Fitting an antibody to the charged surface of a DUF3173 protein

A charged protein surface poses a chemical problem: its side chains are already well solvated, and a binder must replace the water it displaces with suitable partners. The site here, on a DUF3173 domain-containing protein from Bacillales, mixed acidic and basic groups with amides and a few aromatic rings. The binder was an antibody Fv, with residues numbered sequentially along each chain. All structures and binding effects described here came from computation, not measurement.

Target sequence, possibly one domain of the protein: MRKITVEKTARILNDFNISFTEGAVKSLVQRQLLKTVPLEYEKRRNSKYNFAIPIKTLGDFLRDKGFTDDEIKNALPYGVEI

Starting antibody: VH: EVQLQESGPSLVKPSQTLSLTCSVTGDSVARYDWSWIRKFPGNKLEYMGYISDEGDTHYHPSLKSRISITRDTSKNQHYLQLSSVTTEDTATYYCANRRGNYWGEGTLVTVSA VL: DIVLTQSPATLSVTPGDSVSLSCRASQSVSTLLHWYQQKSHESPRLLIKYAKHLQSGIPSRFSGSGSGTDFTLSINSVETEDFGMYFCQQTYQRNPTFGGGTKLEIK

Structure prediction before any mutation:
Amino acid sequence: MRKITVEKTARILNDFNISFTEGAVKSLVQRQLLKTVPLEYEKRRNSKYNFAIPIKTLGDFLRDKGFTDDEIKNALPYGVEI
Amino acid sequence: EVQLQESGPSLVKPSQTLSLTCSVTGDSVARYDWSWIRKFPGNKLEYMGYISDEGDTHYHPSLKSRISITRDTSKNQHYLQLSSVTTEDTATYYCANRRGNYWGEGTLVTVSA
Amino acid sequence: DIVLTQSPATLSVTPGDSVSLSCRASQSVSTLLHWYQQKSHESPRLLIKYAKHLQSGIPSRFSGSGSGTDFTLSINSVETEDFGMYFCQQTYQRNPTFGGGTKLEIK
Repeated sequence: MRKITVEKTARILNDFNISFTEGAVKSLVQRQLLKTVPLEYEKRRNSKYNFAIPIKTLGDFLRDKGFTDDEIKNALPYGVEI
Repeated sequence: EVQLQESGPSLVKPSQTLSLTCSVTGDSVARYDWSWIRKFPGNKLEYMGYISDEGDTHYHPSLKSRISITRDTSKNQHYLQLSSVTTEDTATYYCANRRGNYWGEGTLVTVSA
Repeated sequence: DIVLTQSPATLSVTPGDSVSLSCRASQSVSTLLHWYQQKSHESPRLLIKYAKHLQSGIPSRFSGSGSGTDFTLSINSVETEDFGMYFCQQTYQRNPTFGGGTKLEIK
């Protein structure tokens, strides 16, 4: 499952003018507007959080905000499916 | 606040390798995709390539045989190497994140005998 | 490569005028067209992503429109700080390209 850190999610949402902080992303998670999965700490730990957002979840969230598949794909890692 | 600063030689001789450093402050270099862009005399911008936060690279097809973008997380830096330079490589070089909202100040590199 | 043609090359205006800058793509780039400003001796500054999405900290007098091949950057009531170069960029292809720029200068 491809997933994105809270930090990277915040930067992507900022690019779309949806959210400007990691705290705002945490609020979306607490309100169950973004589902999460565990983030394994032993590999590629660029995050201070022990959870991450699945790419498909973020794609669905952005699609619900009215962004196109092309725009969403452009903001996500290259080659991933949404 | 993320800040970027390019450093390296301002003068390089033809056939040598141009090596530039982008120093990152305010956040970890490992958290971003990093791009190099250059501006030629006459205001033409060229996207040279990027390194992803996972370490994968993508390069402009015309530069693919001569370019390398790398990073060093312990120094919080990423790098451009461009081999076999000619006078056509004279430009102002910028590092930026791939999304384009953080840019370095740029550094002029002149390739001259 | 997708060629982006910006017009006019130079646009001379008086502060307070409203202006439009054009960017035309040689083939469709969907909405994956972005606008940068670059003043003398400064690095590029991202104004607009995805044709119309104004970036944080950019004044509301800037706006963007278009999709496919024809895009417009509009500045309502130009201020003296707005003079400089404007570039469009497409990211539809894996190899992004930039337009040749429009110079906005004081009349």

In the starting model, the heavy chain formed salt bridges with target R2, E7, K8 and D15, while the light chain gathered around target D70, E71 and N74. Each mutant was made from, and compared with, the best design so far, called the reference.

Light-chain L32M was predicted to underperform the reference by a large margin. This CDR-L1 leucine had rested against target D70, E71 and N74, but the mutant could not be placed reliably. Methionine is similarly hydrophobic but longer and unbranched, so the shape of leucine may have mattered.

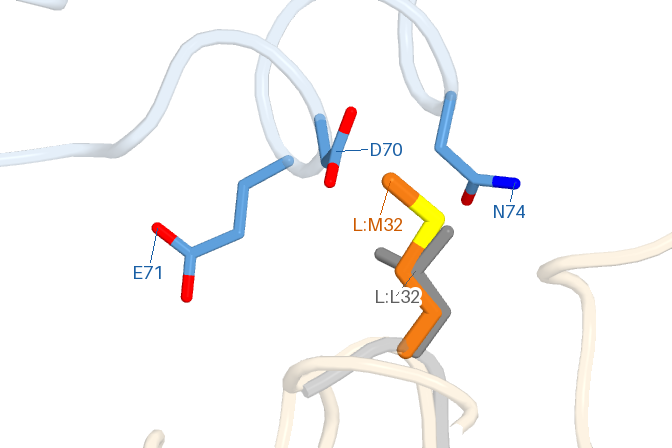
Light-chain L32M beside target D70, E71 and N74, with the old side chain in gray, the new one in orange and the target's residues in blue. In every panel, a dashed line is a polar contact in that particular model; the discussion ignores those that don't recur across predictions.

With light-chain L32R+Y50S+Q55Y in the sequence, predicted affinity was far lower. Besides replacing the leucine, this removed a CDR-L2 tyrosine that lay against target F16, E71 and N74 and hydrogen-bonded to N74. Light-chain Q55 had only grazed target D15 and N17. No dependable binding geometry emerged, and the three effects could not be separated.

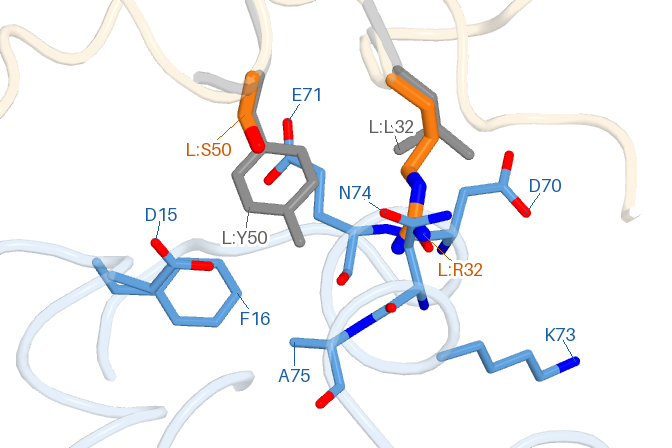
Light-chain L32R+Y50S laid onto the earlier design's pose, with target residues including F16, D70, E71 and N74.

After heavy-chain D27E, the binder was expected to bind about as before. The CDR-H1 aspartate had only brushed target R11, and the longer glutamate found no steady partner. The starting antibody remained the reference.

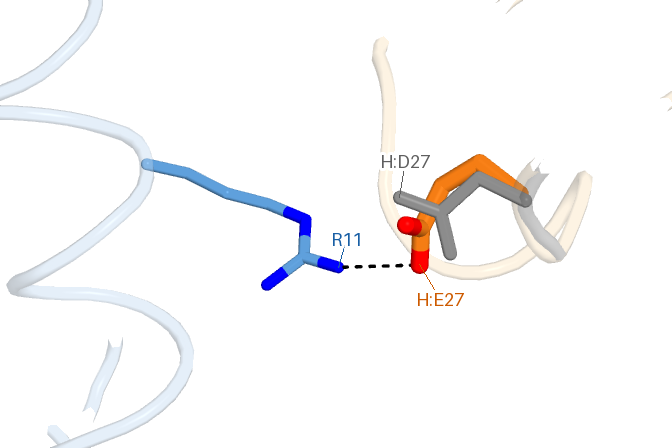
Heavy-chain D27E near target R11, with the old binder laid onto the new pose.

For heavy-chain R99N, predicted affinity was higher. The CDR-H3 arginine had contacted target I12, D15 and A75, forming a salt bridge with D15 and a hydrogen bond to the A75 backbone. Asparagine kept only the contact with D15. However, heavy-chain R98 gained a hydrogen bond to the target N74 backbone, heavy-chain R31 paired with target E22, and heavy-chain D53 settled against target K8. The smaller residue may have let its neighbours fit better. This mutant became the reference.

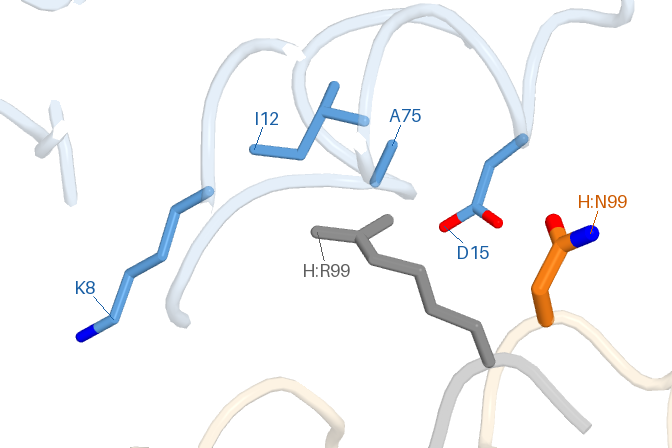
Heavy-chain R99N with target K8, I12, D15 and A75.

Heavy-chain N99Q underperformed the new reference in the predictions. Glutamine still touched target D15 and added a hydrogen bond to the target N74 backbone, so the contacts did not explain the loss. Together with the arginine result, it suggested that a short side chain suited this position.

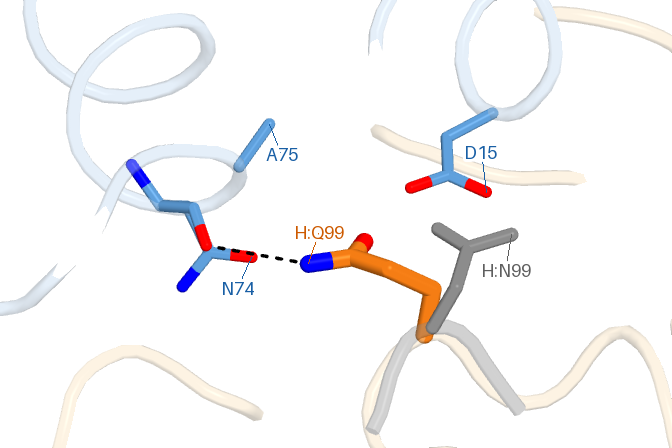
Heavy-chain N99Q with target D15, N74 and A75.

Once light-chain L32F+L54Q+Q55I was introduced, computed affinity fell sharply. The substitutions put a ring in place of the leucine facing target D70, E71 and N74, and altered two CDR-L2 residues near target N17, which the backbone of light-chain L54 had bonded. The binding geometry became uncertain. Light-chain position 32 was again a suspect, although it was not isolated here.

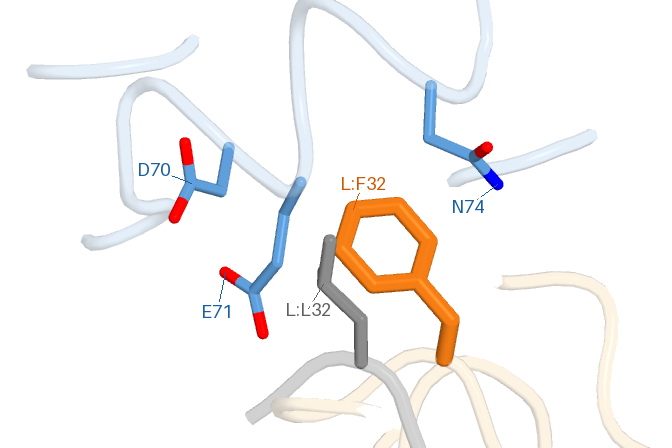
Light-chain L32F with target D70, E71 and N74.

After heavy-chain N99V and light-chain H53F+R94K, the binder was predicted to bind much more loosely. Each new side chain kept its predecessor's partner: valine met target D15, phenylalanine target F67, and lysine target Y78. Valine offers an aspartate no hydrogen bond, but the contacts alone did not account for the decline or single out a cause.

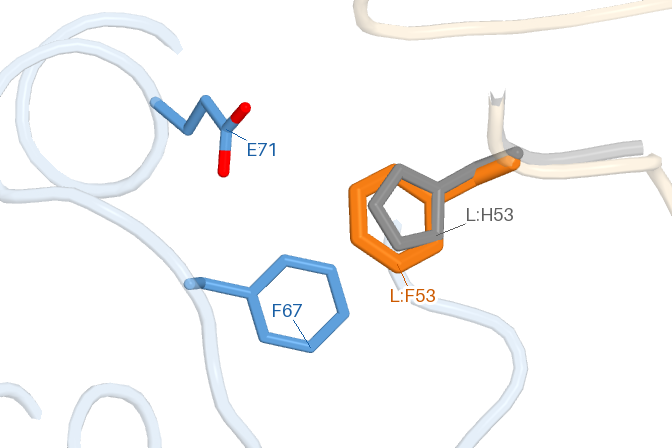
Light-chain H53F with target F67 and E71.

The mutant combining heavy-chain R98Y+N99I with light-chain R94M had far lower predicted affinity. It replaced the arginine that bonded to the backbone of target N74 and L76, the asparagine beside target D15, and the arginine against target Y78. No trustworthy complex was obtained, leaving the share of each substitution unknown.

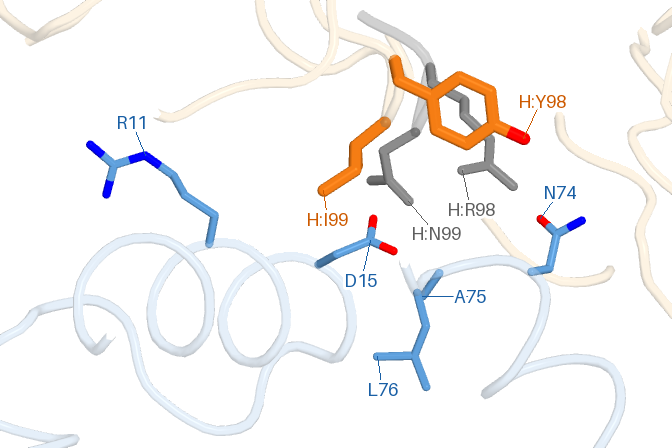
Heavy-chain R98Y+N99I with target R11, D15, N74, A75 and L76.

Heavy-chain E54D+R98Q+N99R was computed to underperform the reference. Arginine at heavy-chain position 99 restored the salt bridge with target D15, but glutamine at 98 lost the backbone hydrogen bonds, and aspartate at 54 lost a faint contact with target R2 and K8. Contacts with target E7, K8 and E71 also dropped away elsewhere. The recovered salt bridge evidently did not compensate.

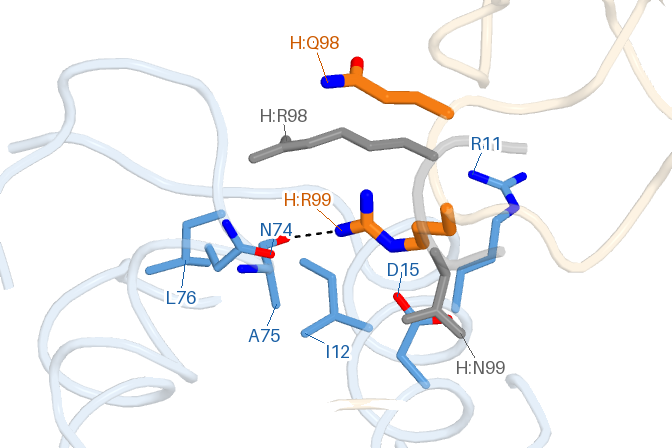
Heavy-chain R98Q+N99R with target residues including D15, N74 and L76.

With heavy-chain R98Y alone, predicted affinity was lower. Tyrosine only skimmed target N74, where arginine had bonded to the backbone of both N74 and L76. Light-chain Y50 also lost its hydrogen bond to target N74. Arginine's long reach and multiple donors probably suited these backbone carbonyls in a way that neither tyrosine nor glutamine could match.

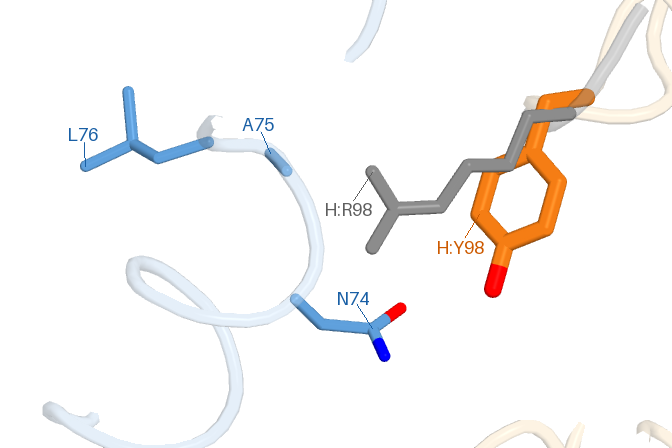
Heavy-chain R98Y with target N74, A75 and L76.

After heavy-chain R31H, the binder was predicted to bind more tightly. The CDR-H1 arginine had touched target E7, paired with target E22 and bonded through its backbone to target R11. Histidine instead lay against E7 and R11. Heavy-chain D27 and D33 gained salt bridges with target R11 and K8, respectively, and heavy-chain A30 reached target N46, while light-chain T91 lost its backbone bond to target N74. A compact, largely neutral ring may have let the loop present its acidic groups better. This mutant became the reference.

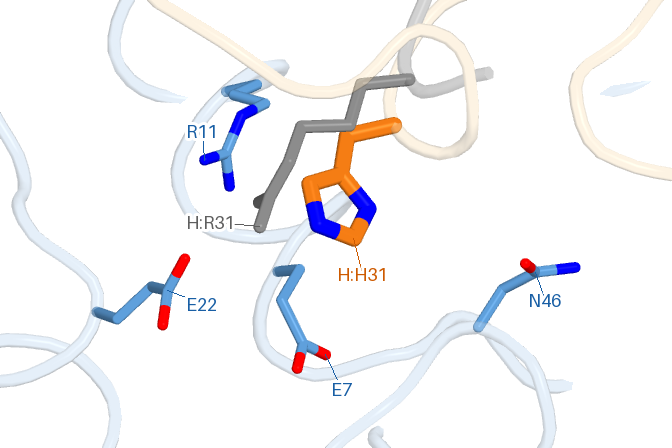
Heavy-chain R31H with target E7, R11, E22 and N46.

For light-chain Y50N, predicted affinity was similar to that of the reference. Asparagine touched only target E71, giving up tyrosine's contacts with F16 and N74 and its hydrogen bonds. Light-chain H53 also left target F67. In possible compensation, light-chain S30 settled against target D70 and light-chain T91 regained its backbone bond to target N74. The substitution was not retained at this stage.

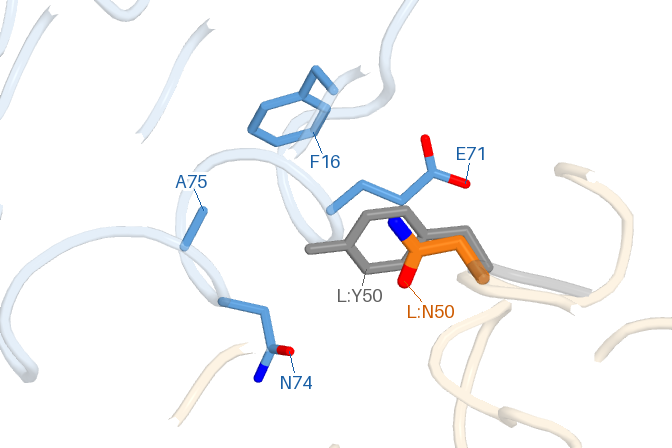
Light-chain Y50N with target F16, E71, N74 and A75.

Heavy-chain Y32F was predicted to underperform the reference. Both rings lay against target R11, and light-chain T91 even recovered its backbone bond to target N74. The contacts gave no explanation, although the loss of the hydroxyl suggested that a polar tip was useful in this charged neighbourhood.

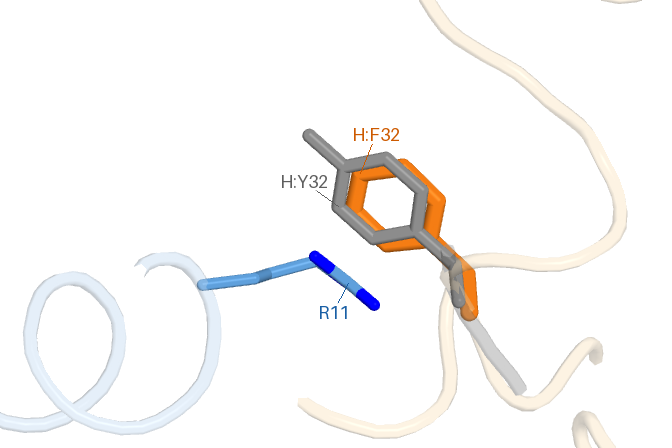
Heavy-chain Y32F with target R11.

Once light-chain S30A was present, computed affinity was essentially unchanged. Alanine gave up the serine's hydrogen bond to target D70 and kept only a glancing contact. That bond apparently added little, perhaps because water could replace it. The reference stood.

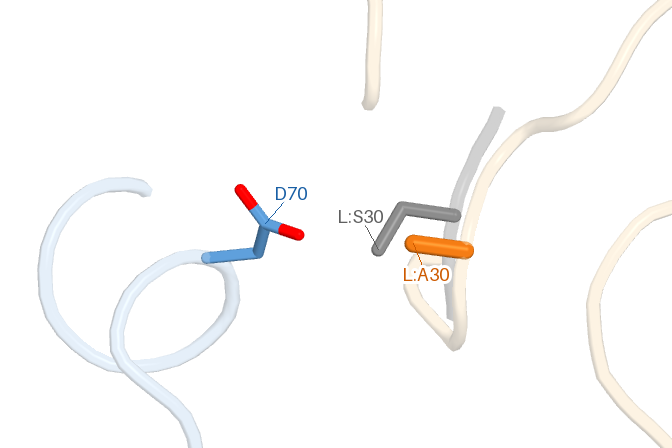
Light-chain S30A with target D70.

After light-chain Y50L, the binder was expected to bind much as before. Leucine rested against target F67 and E71 and made none of tyrosine's hydrogen bonds. It was not carried forward, but since an amide and an aliphatic group both served here, the aromatic ring seemed dispensable.

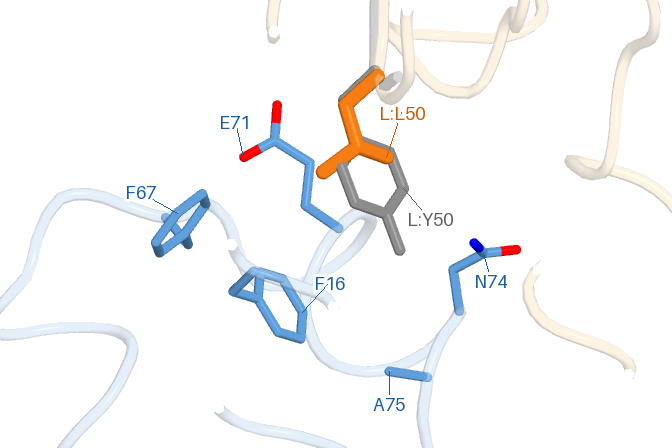
Light-chain Y50L with target F16, F67, E71, N74 and A75.

For light-chain H34D+Y50H+T91L, predicted affinity was lower. Histidine at light-chain position 50 kept contact with target E71 and a hydrogen bond to target N74. Leucine at 91, in CDR-L3, lost threonine's hydrogen bond to N74, and aspartate at 34 lost a marginal contact with it. Light-chain contacts with target F67 and N17 also disappeared. Given the tolerance at position 50, the other two substitutions were likelier causes, though neither was tested alone.

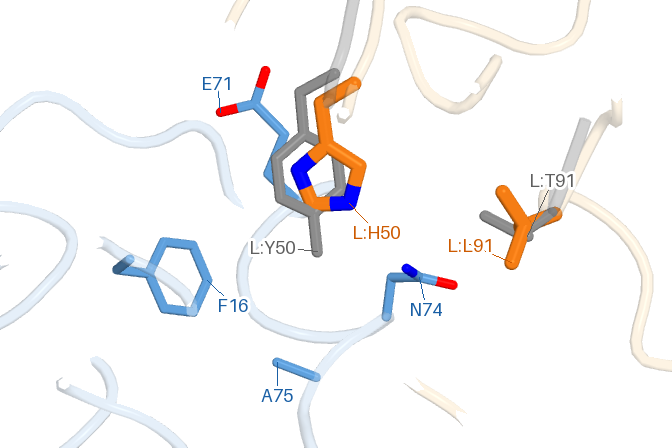
Light-chain Y50H+T91L with target F16, E71, N74 and A75.

Heavy-chain Y32R with light-chain Y50N+S56L was predicted to outperform the reference, and replaced it. The new arginine stayed against target R11, despite their like charges, and formed a salt bridge with target D15. Asparagine again touched only target E71, while leucine, like serine before it, merely grazed target N17. Heavy-chain H31 reached target N46, and light-chain S30 and T91 gained contacts with target D70 and N74, but light-chain L54 lost its bond to N17. Because Y50N alone had been neutral, the salt bridge was a plausible source of the gain, although no mutant isolated it.

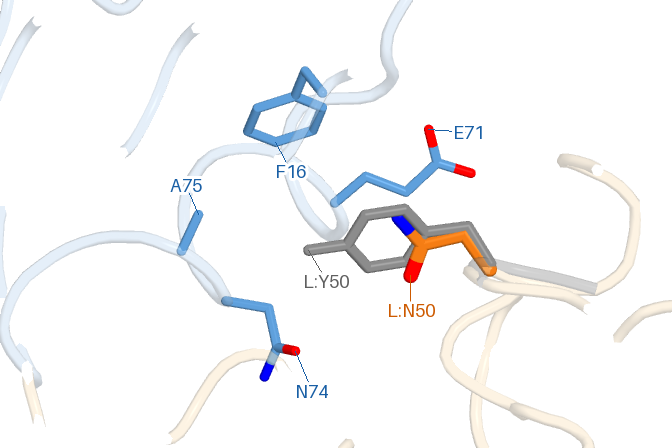
Light-chain Y50N with target F16, E71, N74 and A75.

This design was the best overall, with a confidently modelled interface and far better predicted binding than the starting antibody. It carried heavy-chain R31H+Y32R+R99N and light-chain Y50N+S56L.

Final antibody: VH: EVQLQESGPSLVKPSQTLSLTCSVTGDSVAHRDWSWIRKFPGNKLEYMGYISDEGDTHYHPSLKSRISITRDTSKNQHYLQLSSVTTEDTATYYCANRNGNYWGEGTLVTVSA VL: DIVLTQSPATLSVTPGDSVSLSCRASQSVSTLLHWYQQKSHESPRLLIKNAKHLQLGIPSRFSGSGSGTDFTLSINSVETEDFGMYFCQQTYQRNPTFGGGTKLEIK

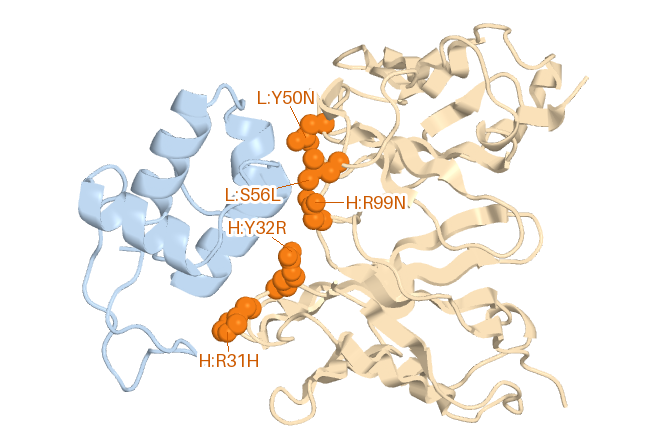
The whole final complex, with the target in pale blue, the binder in pale orange and the side chains that differ from the start as orange spheres.

On the heavy chain, the predictions favored histidine at 31 against target E7 and R11, a short amide at 99 beside target D15, and arginine at 98 directed at the target N74 backbone. Position 32 appeared to need a polar tip, with arginine able to reach D15. Acidic residues at heavy-chain 27, 33, 53 and 54 met the basic side chains of target R11, K8 and R45 in the final model.

On the light chain, the predictions favored keeping leucine at 32 against target D70, E71 and N74. With less direct evidence, they supported threonine at 91 as a hydrogen-bonding partner for N74, while positions 30 and 50 tolerated change. They argued against replacing light-chain L32 or heavy-chain R98, lengthening heavy-chain N99, or putting phenylalanine at heavy-chain 32. An added hydrogen bond or salt bridge did not by itself ensure better predicted binding; how the surrounding loops fitted seemed to matter as much.